Student: What stands out at this site on the target, a winged helix-turn-helix domain-containing protein from Rhodococcus?

Tutor: A proline on a loop, just after a glycine, where aromatic side chains of our nanobody gather. All the structures and binding effects we discuss are computed predictions, not experimental findings.

Student: The target sequence is: MSGLQASGQRTPLWEAYLMADPNKTPNLPSHHHMAWPTLVVMKRLDRPVTNKEANQLVAAELGLSPDQVALRRGNTSRTVLDYRLAWSRTLLRGIGAIENVGPALWVITERGRLVTEEDVAAVSATMLREFVERQAHRRQG

The starting nanobody is: EVQLVESGGGLVQAGGSLRLSCVASGITGGLINMAWYRQPPGNERDWVATINGEKLYYADSVKGRFTVSRDNAKNTLYLQMNSLEPEDTATYYCWDNRHNIWGQGTLVTVSS

In silico complex, binder last:
Amino acid sequence: MSGLQASGQRTPLWEAYLMADPNKTPNLPSHHHMAWPTLVVMKRLDRPVTNKEANQLVAAELGLSPDQVALRRGNTSRTVLDYRLAWSRTLLRGIGAIENVGPALWVITERGRLVTEEDVAAVSATMLREFVERQAHRRQG
Amino acid sequence: EVQLVESGGGLVQAGGSLRLSCVASGITGGLINMAWYRQPPGNERDWVATINGEKLYYADSVKGRFTVSRDNAKNTLYLQMNSLEPEDTATYYCWDNRHNIWGQGTLVTVSS
Repeated sequence: MSGLQASGQRTPLWEAYLMADPNKTPNLPSHHHMAWPTLVVMKRLDRPVTNKEANQLVAAELGLSPDQVALRRGNTSRTVLDYRLAWSRTLLRGIGAIENVGPALWVITERGRLVTEEDVAAVSATMLREFVERQAHRRQG
Repeated sequence: EVQLVESGGGLVQAGGSLRLSCVASGITGGLINMAWYRQPPGNERDWVATINGEKLYYADSVKGRFTVSRDNAKNTLYLQMNSLEPEDTATYYCWDNRHNIWGQGTLVTVSS
């Protein structure tokens, strides 16, 4: 861990968060901070991607350690990483950047190819809550 | 309510063809975002093909051999399967994104 990241804002926001050391190593980024790396990975793909493959590609993009990847949520089989990345995809779907083309299967949209890091950073917790509520109401008949 | 019913499965020799149908009842506004999945015996359900608006997507294992299409007048999704291989043996399911529902499946057996 290094303090070299204190000089200026020369790194992308999501990389700066990875270098932050509040005594929480190994830390995982929040779902909000992993949303941009998720979209970066998907911008490179011109094909559908599963949840599992997307998670693997994002972990590689962020250079996560084996310990970070393996960190479990309590006694469940689901990792903290996989849980947070599912929320990252929910955020990206909510702004129309990605969409499902099957259960657990995603593509980037034409809008998503134009989405910037700043656009993702601007999504608030309130907006995300509204996306989730809108999704739930769509399923009520 | 909304239901999906697959049909057209059966026993076919390797190299043969089958056309699967998925009739959607209770859906209005057309078949916009739907997919085919398959479950080989003893294995997980795998994605096969998707129709999403005007875009078509295929798993690598079926590209060039399978074609997904729809007929909105009949509320029916199709999967044309050509050049079938024994590895294509599976129960085939259709899925509708809007309602997040599955059909009951239709069995395809490809013999060598």

How do they meet?

Tutor: Numbering runs sequentially along each chain, not by an antibody scheme. That proline is target P103, contacted by binder Y37, W95 and W102. Binder W47 and Y57 rest against target P48, while binder T50, N52 and Y57 touch target V101. Each swap is made in the binder, starting from the best design so far, the incumbent.

Student: What do Y58->S and N100->Q do to binding?

Tutor: They are predicted to strengthen it, so this design becomes the incumbent. Position 58 has no lasting target contact either way, and binder position 100 only grazes target R139, so neither explains the gain directly. Elsewhere, binder N97 gains a hydrogen bond to the backbone of target N100.

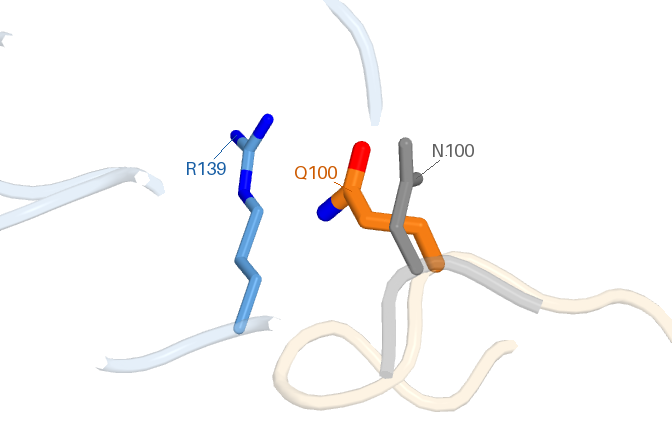
The N100->Q swap near target R139, with the old side chain gray, the new one orange and target residues blue. The close-ups each come from a single predicted structure, whose polar contacts are dashed; the description keeps to bonds found in a majority of the models.

Student: Would I regret ordering N33->Y with Y57->V?

Tutor: Probably; predicted binding gets worse. In the incumbent, N33 hydrogen-bonds to the backbone of target N100, and Y57 covers target P48 and V107. The variant cannot be placed reliably, but tyrosine may be too bulky at 33, or valine too short at 57.

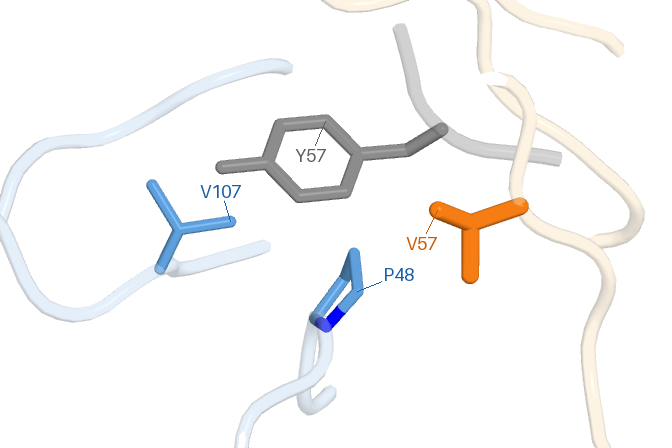
The Y57->V swap beside target P48 and V107.

Student: Is the interaction likely to be reinforced by N52->T and Y57->F?

Tutor: No, it is likely left as is, and the incumbent stays. T52 gives up asparagine's hydrogen bond to target E99 and its contact with V101, and binder N33 loses its backbone bond. F57 keeps a ring against target P48 and touches R47, which gains a salt bridge to binder D60. Gains and losses may cancel.

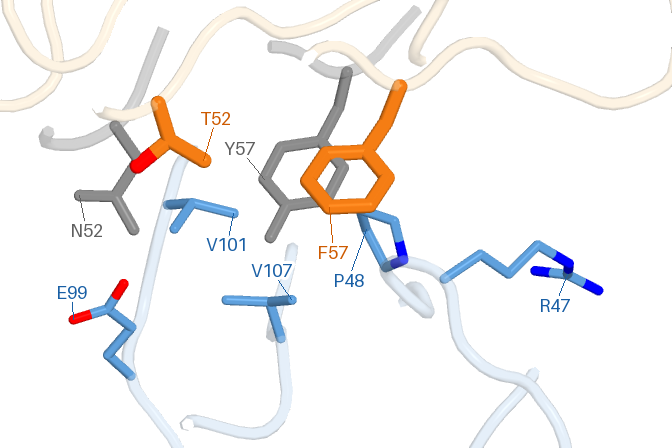
The Y57->F and N52->T swaps among target R47, P48, E99 and V101.

Student: Is complex formation favoured or disfavoured by N52->Y and K55->N?

Tutor: Disfavoured, by prediction. The swaps remove the asparagine that bonds to target E99 and the lysine that pairs with target E110. Neutral asparagine cannot form that salt bridge, but with no dependable placement, the cause remains uncertain.

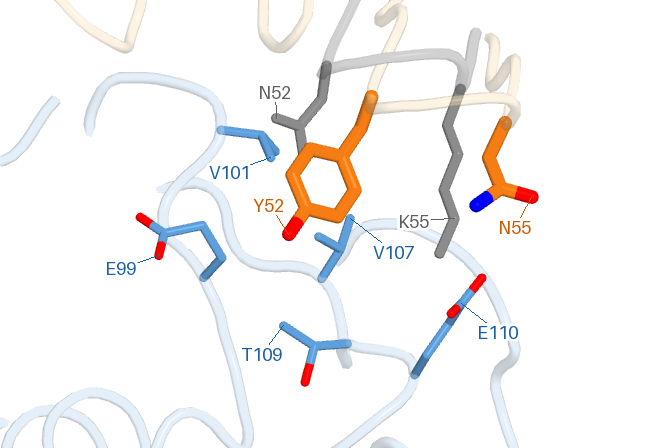
The N52->Y and K55->N swaps near target E99, V101 and E110.

Student: N33->F and N97->I: good idea or bad idea for binding?

Tutor: Bad idea; predicted binding drops sharply, and no trustworthy arrangement emerges. Both asparagines hydrogen-bond to the backbone of target N100. Neither replacement side chain can do so, which may leave that backbone short of partners.

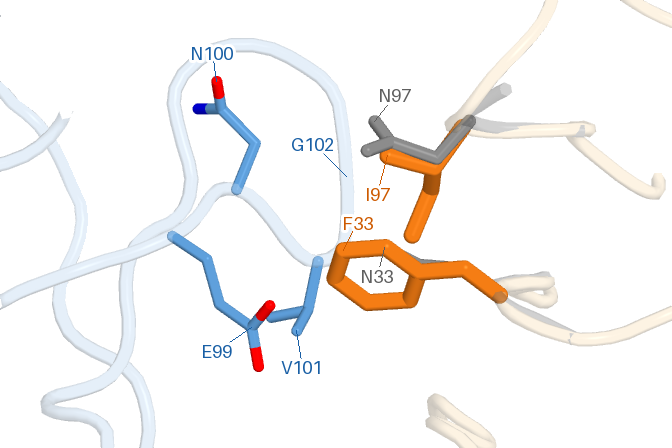
The N97->I and N33->F swaps, laid onto the earlier design's pose, near target N100 and V101.

Student: Would N52->Y with K55->S hurt how this binder sticks?

Tutor: Yes, it's predicted to hurt. Y52 lies against target E99, V101 and V107, but the hydrogen bond to E99 is gone, and S55 loses the salt bridge to E110. The ring's wider contact apparently doesn't compensate. Both Y52 designs also remove K55, so neither position can be blamed alone.

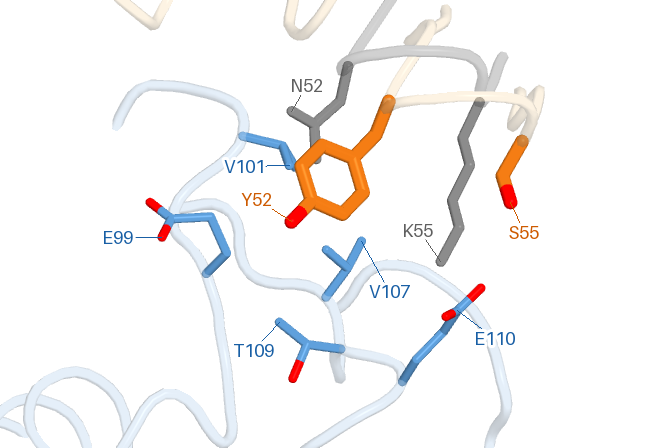
The N52->Y and K55->S swaps near target E99, V101, V107 and E110.

Student: What do W95->F and N97->R do to binding?

Tutor: They are predicted to weaken it greatly. W95 covers target G102 and P103, and N97 fits against target N100 and V101. The new geometry is uncertain, but a smaller ring may cover less of the loop, and a long, charged arginine may not fit beside it.

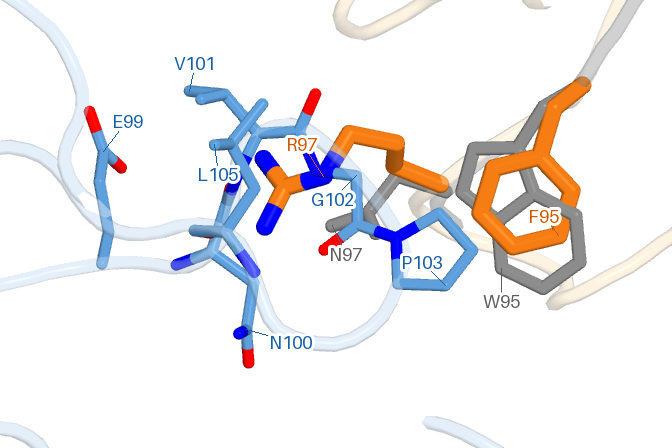
The N97->R and W95->F swaps, laid onto the earlier design's pose, near target N100, G102 and P103.

Student: Would I regret ordering Y57->L with N97->Y?

Tutor: Probably; predicted binding gets much worse, with no reliable docking. Position 57 loses the flat ring that meets target P48, and 97 trades a compact amide, bonded to target N100, for a bulky ring. Either could be responsible.

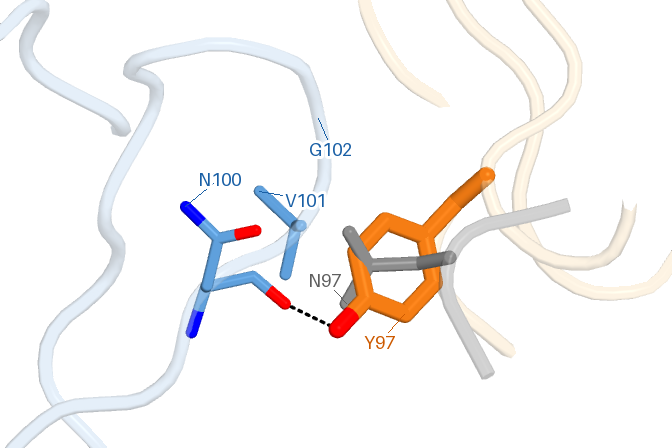
The N97->Y swap beside target N100, V101 and G102.

Student: Is the interaction likely to be reinforced by N52->L and N97->Q?

Tutor: Yes, likely reinforced, and this is the new incumbent. Both new residues still touch target V101, a natural hydrophobic partner for leucine, though the old hydrogen bonds to target E99 and N100 disappear. Binder W47 now reaches target T50, and binder D60 pairs with target R47 while approaching the like-charged E53. The binder seems to resettle, and neither swap gets sole credit.

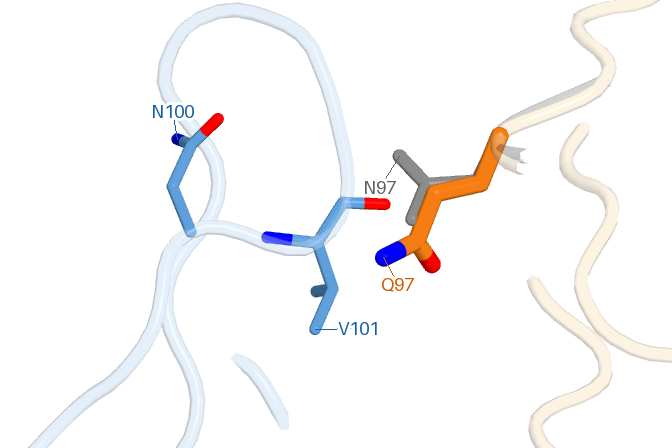
The N97->Q swap near target N100 and V101, with the old binder laid onto the new pose.

Student: Is complex formation favoured or disfavoured by Y57->F and S58->T?

Tutor: Favoured in the predictions, so both carry forward. F57 meets target R47 and P48 as tyrosine does, and T58, like serine, only brushes R47. Those contacts explain little, but binder Q97 gains a hydrogen bond to the backbone of target G102, which may help.

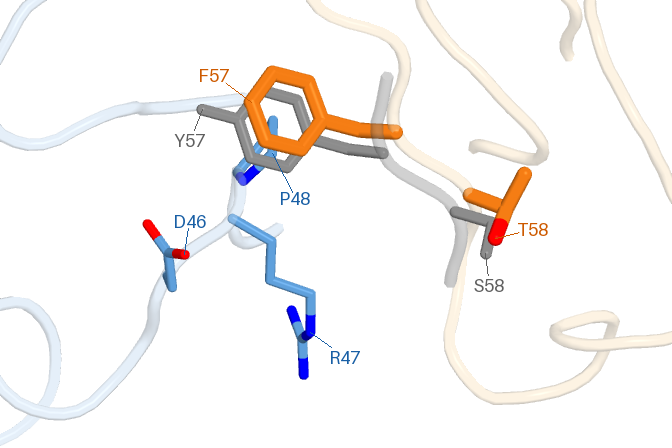
The Y57->F and S58->T swaps beside target D46, R47 and P48.

Student: L52->I and F57->L: good idea or bad idea?

Tutor: Bad idea; predicted affinity falls steeply, and the binder has no convincing placement. The incumbent sets L52 against target V101 and F57 against R47 and P48. Both replacements are hydrophobic too, so shape may be the issue: isoleucine branches nearer the backbone, and leucine has no flat face.

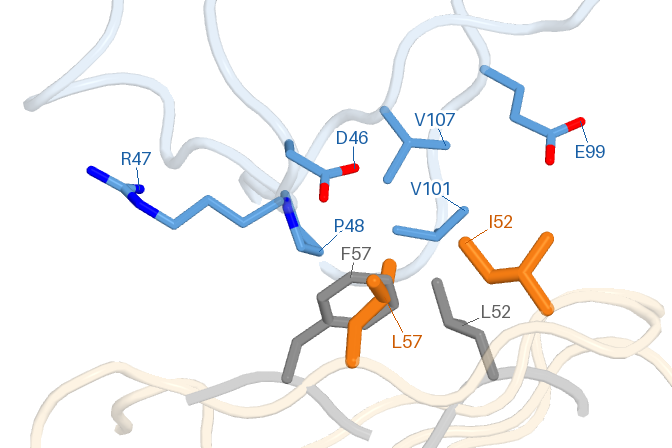
The F57->L and L52->I swaps near target R47, P48 and V101.

Student: Would T50->S with F57->Y hurt how it sticks?

Tutor: No, it should actually help, and this becomes the incumbent. Binder position 50 only skims target L105 before and after, and the restored tyrosine keeps the contacts with R47 and P48. The smaller serine might ease the fit, but the contacts don't show why the pair wins.

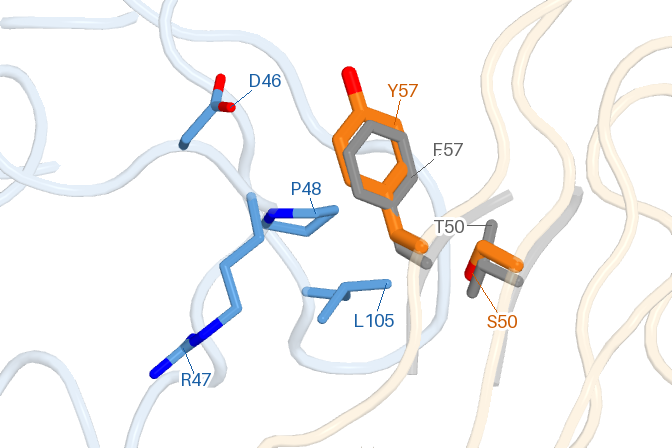
The F57->Y and T50->S swaps near target R47, P48 and L105.

Student: What do S50->K and L52->T do to binding?

Tutor: They are predicted to weaken it severely. With the pose unresolved, I can only infer that lysine brings length and charge into a tight, hydrophobic spot by target L105, while threonine offers target V101 less than leucine does.

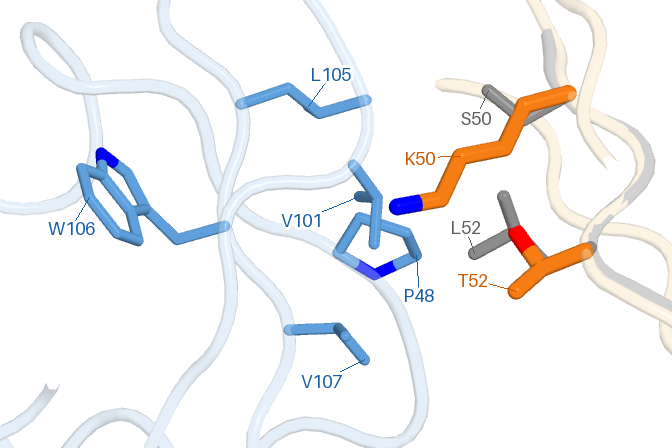
The L52->T and S50->K swaps, laid onto the earlier design's pose, near target V101 and L105.

Student: Would I regret ordering S50->R with L52->I?

Tutor: Probably; predicted binding gets far worse, again without a credible pose. Arginine may crowd the space where serine skims target L105, and isoleucine may meet V101 less comfortably than leucine.

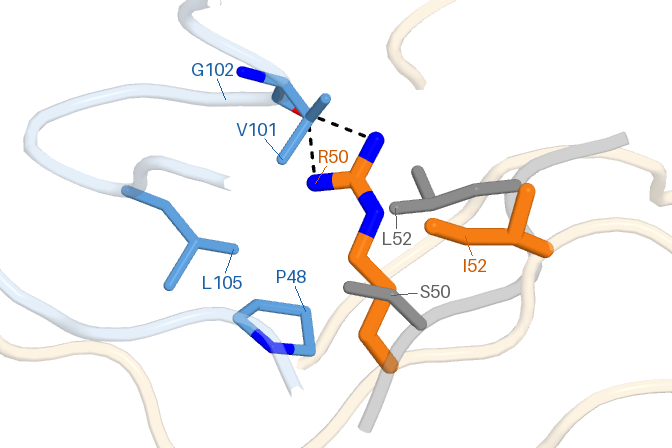
The L52->I and S50->R swaps near target P48, V101 and L105.

Student: Is the interaction likely to be reinforced by L52->I and Y57->L?

Tutor: No, likely badly undermined. I52 still touches target V101, and L57 keeps P48 but loses R47. That suggests the ring's reach matters, although isoleucine at 52 may share the blame.

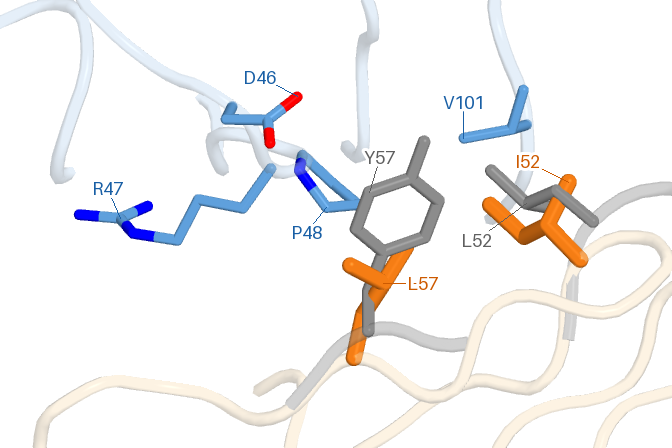
The Y57->L and L52->I swaps near target R47, P48 and V101.

Student: Is complex formation favoured or disfavoured by S50->I and Y57->F?

Tutor: Strongly disfavoured, by prediction. F57 keeps target R47 and P48, and I50 now presses against V101. Binder K55 regains its salt bridge to target E110, but binder Q97 loses a hydrogen bond to target N100, and W47 loses target T50. This design differs from the earlier F57 incumbent only in having isoleucine for threonine at 50, which points to that swap; its bulk may shift the binder.

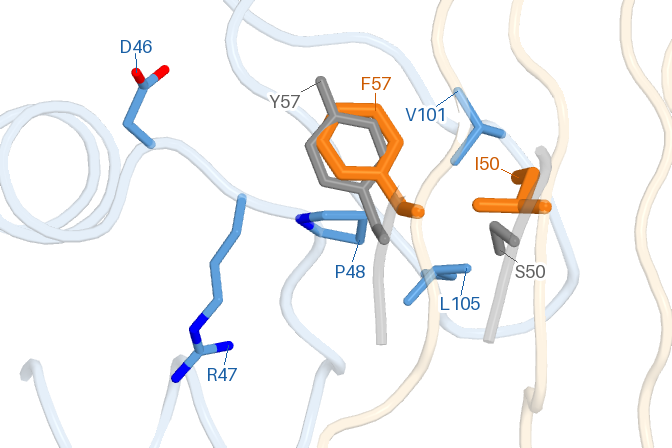
The Y57->F and S50->I swaps near target R47, P48, V101 and L105.

Student: Which design is best overall?

Tutor: The incumbent from T50->S and F57->Y. It has a confidently modelled interface and is predicted to bind far better than the start. Its net swaps are T50->S, N52->L, Y58->T, N97->Q and N100->Q, giving: EVQLVESGGGLVQAGGSLRLSCVASGITGGLINMAWYRQPPGNERDWVASILGEKLYTADSVKGRFTVSRDNAKNTLYLQMNSLEPEDTATYYCWDQRHQIWGQGTLVTVSS

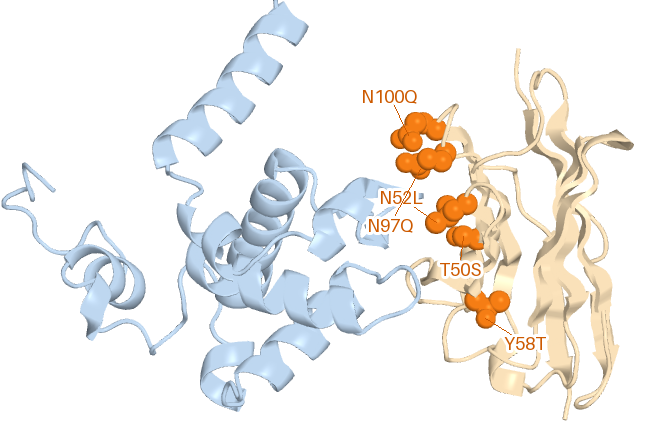
The final complex, with the target pale blue, the binder pale orange and side chains that differ from the start as orange spheres.

Student: So what does this target want from a binder?

Tutor: The predictions favour aromatic cover for its prolines: binder Y37, W95 and W102 around target P103, and W47 plus tyrosine or phenylalanine at 57 against target P48. They favour leucine at binder 52 against target V101, and an amide at 97, where glutamine bonds to target N100 and the G102 backbone. Binder D60 supplies a charge partner for target R47, and binder position 50 does best small, as serine or threonine.

They disfavour large side chains at binder 50, valine or leucine at 57, isoleucine or tyrosine at 52, rings at 33, and isoleucine, arginine or tyrosine at 97. Since the swaps come in pairs, most of these preferences remain inferences.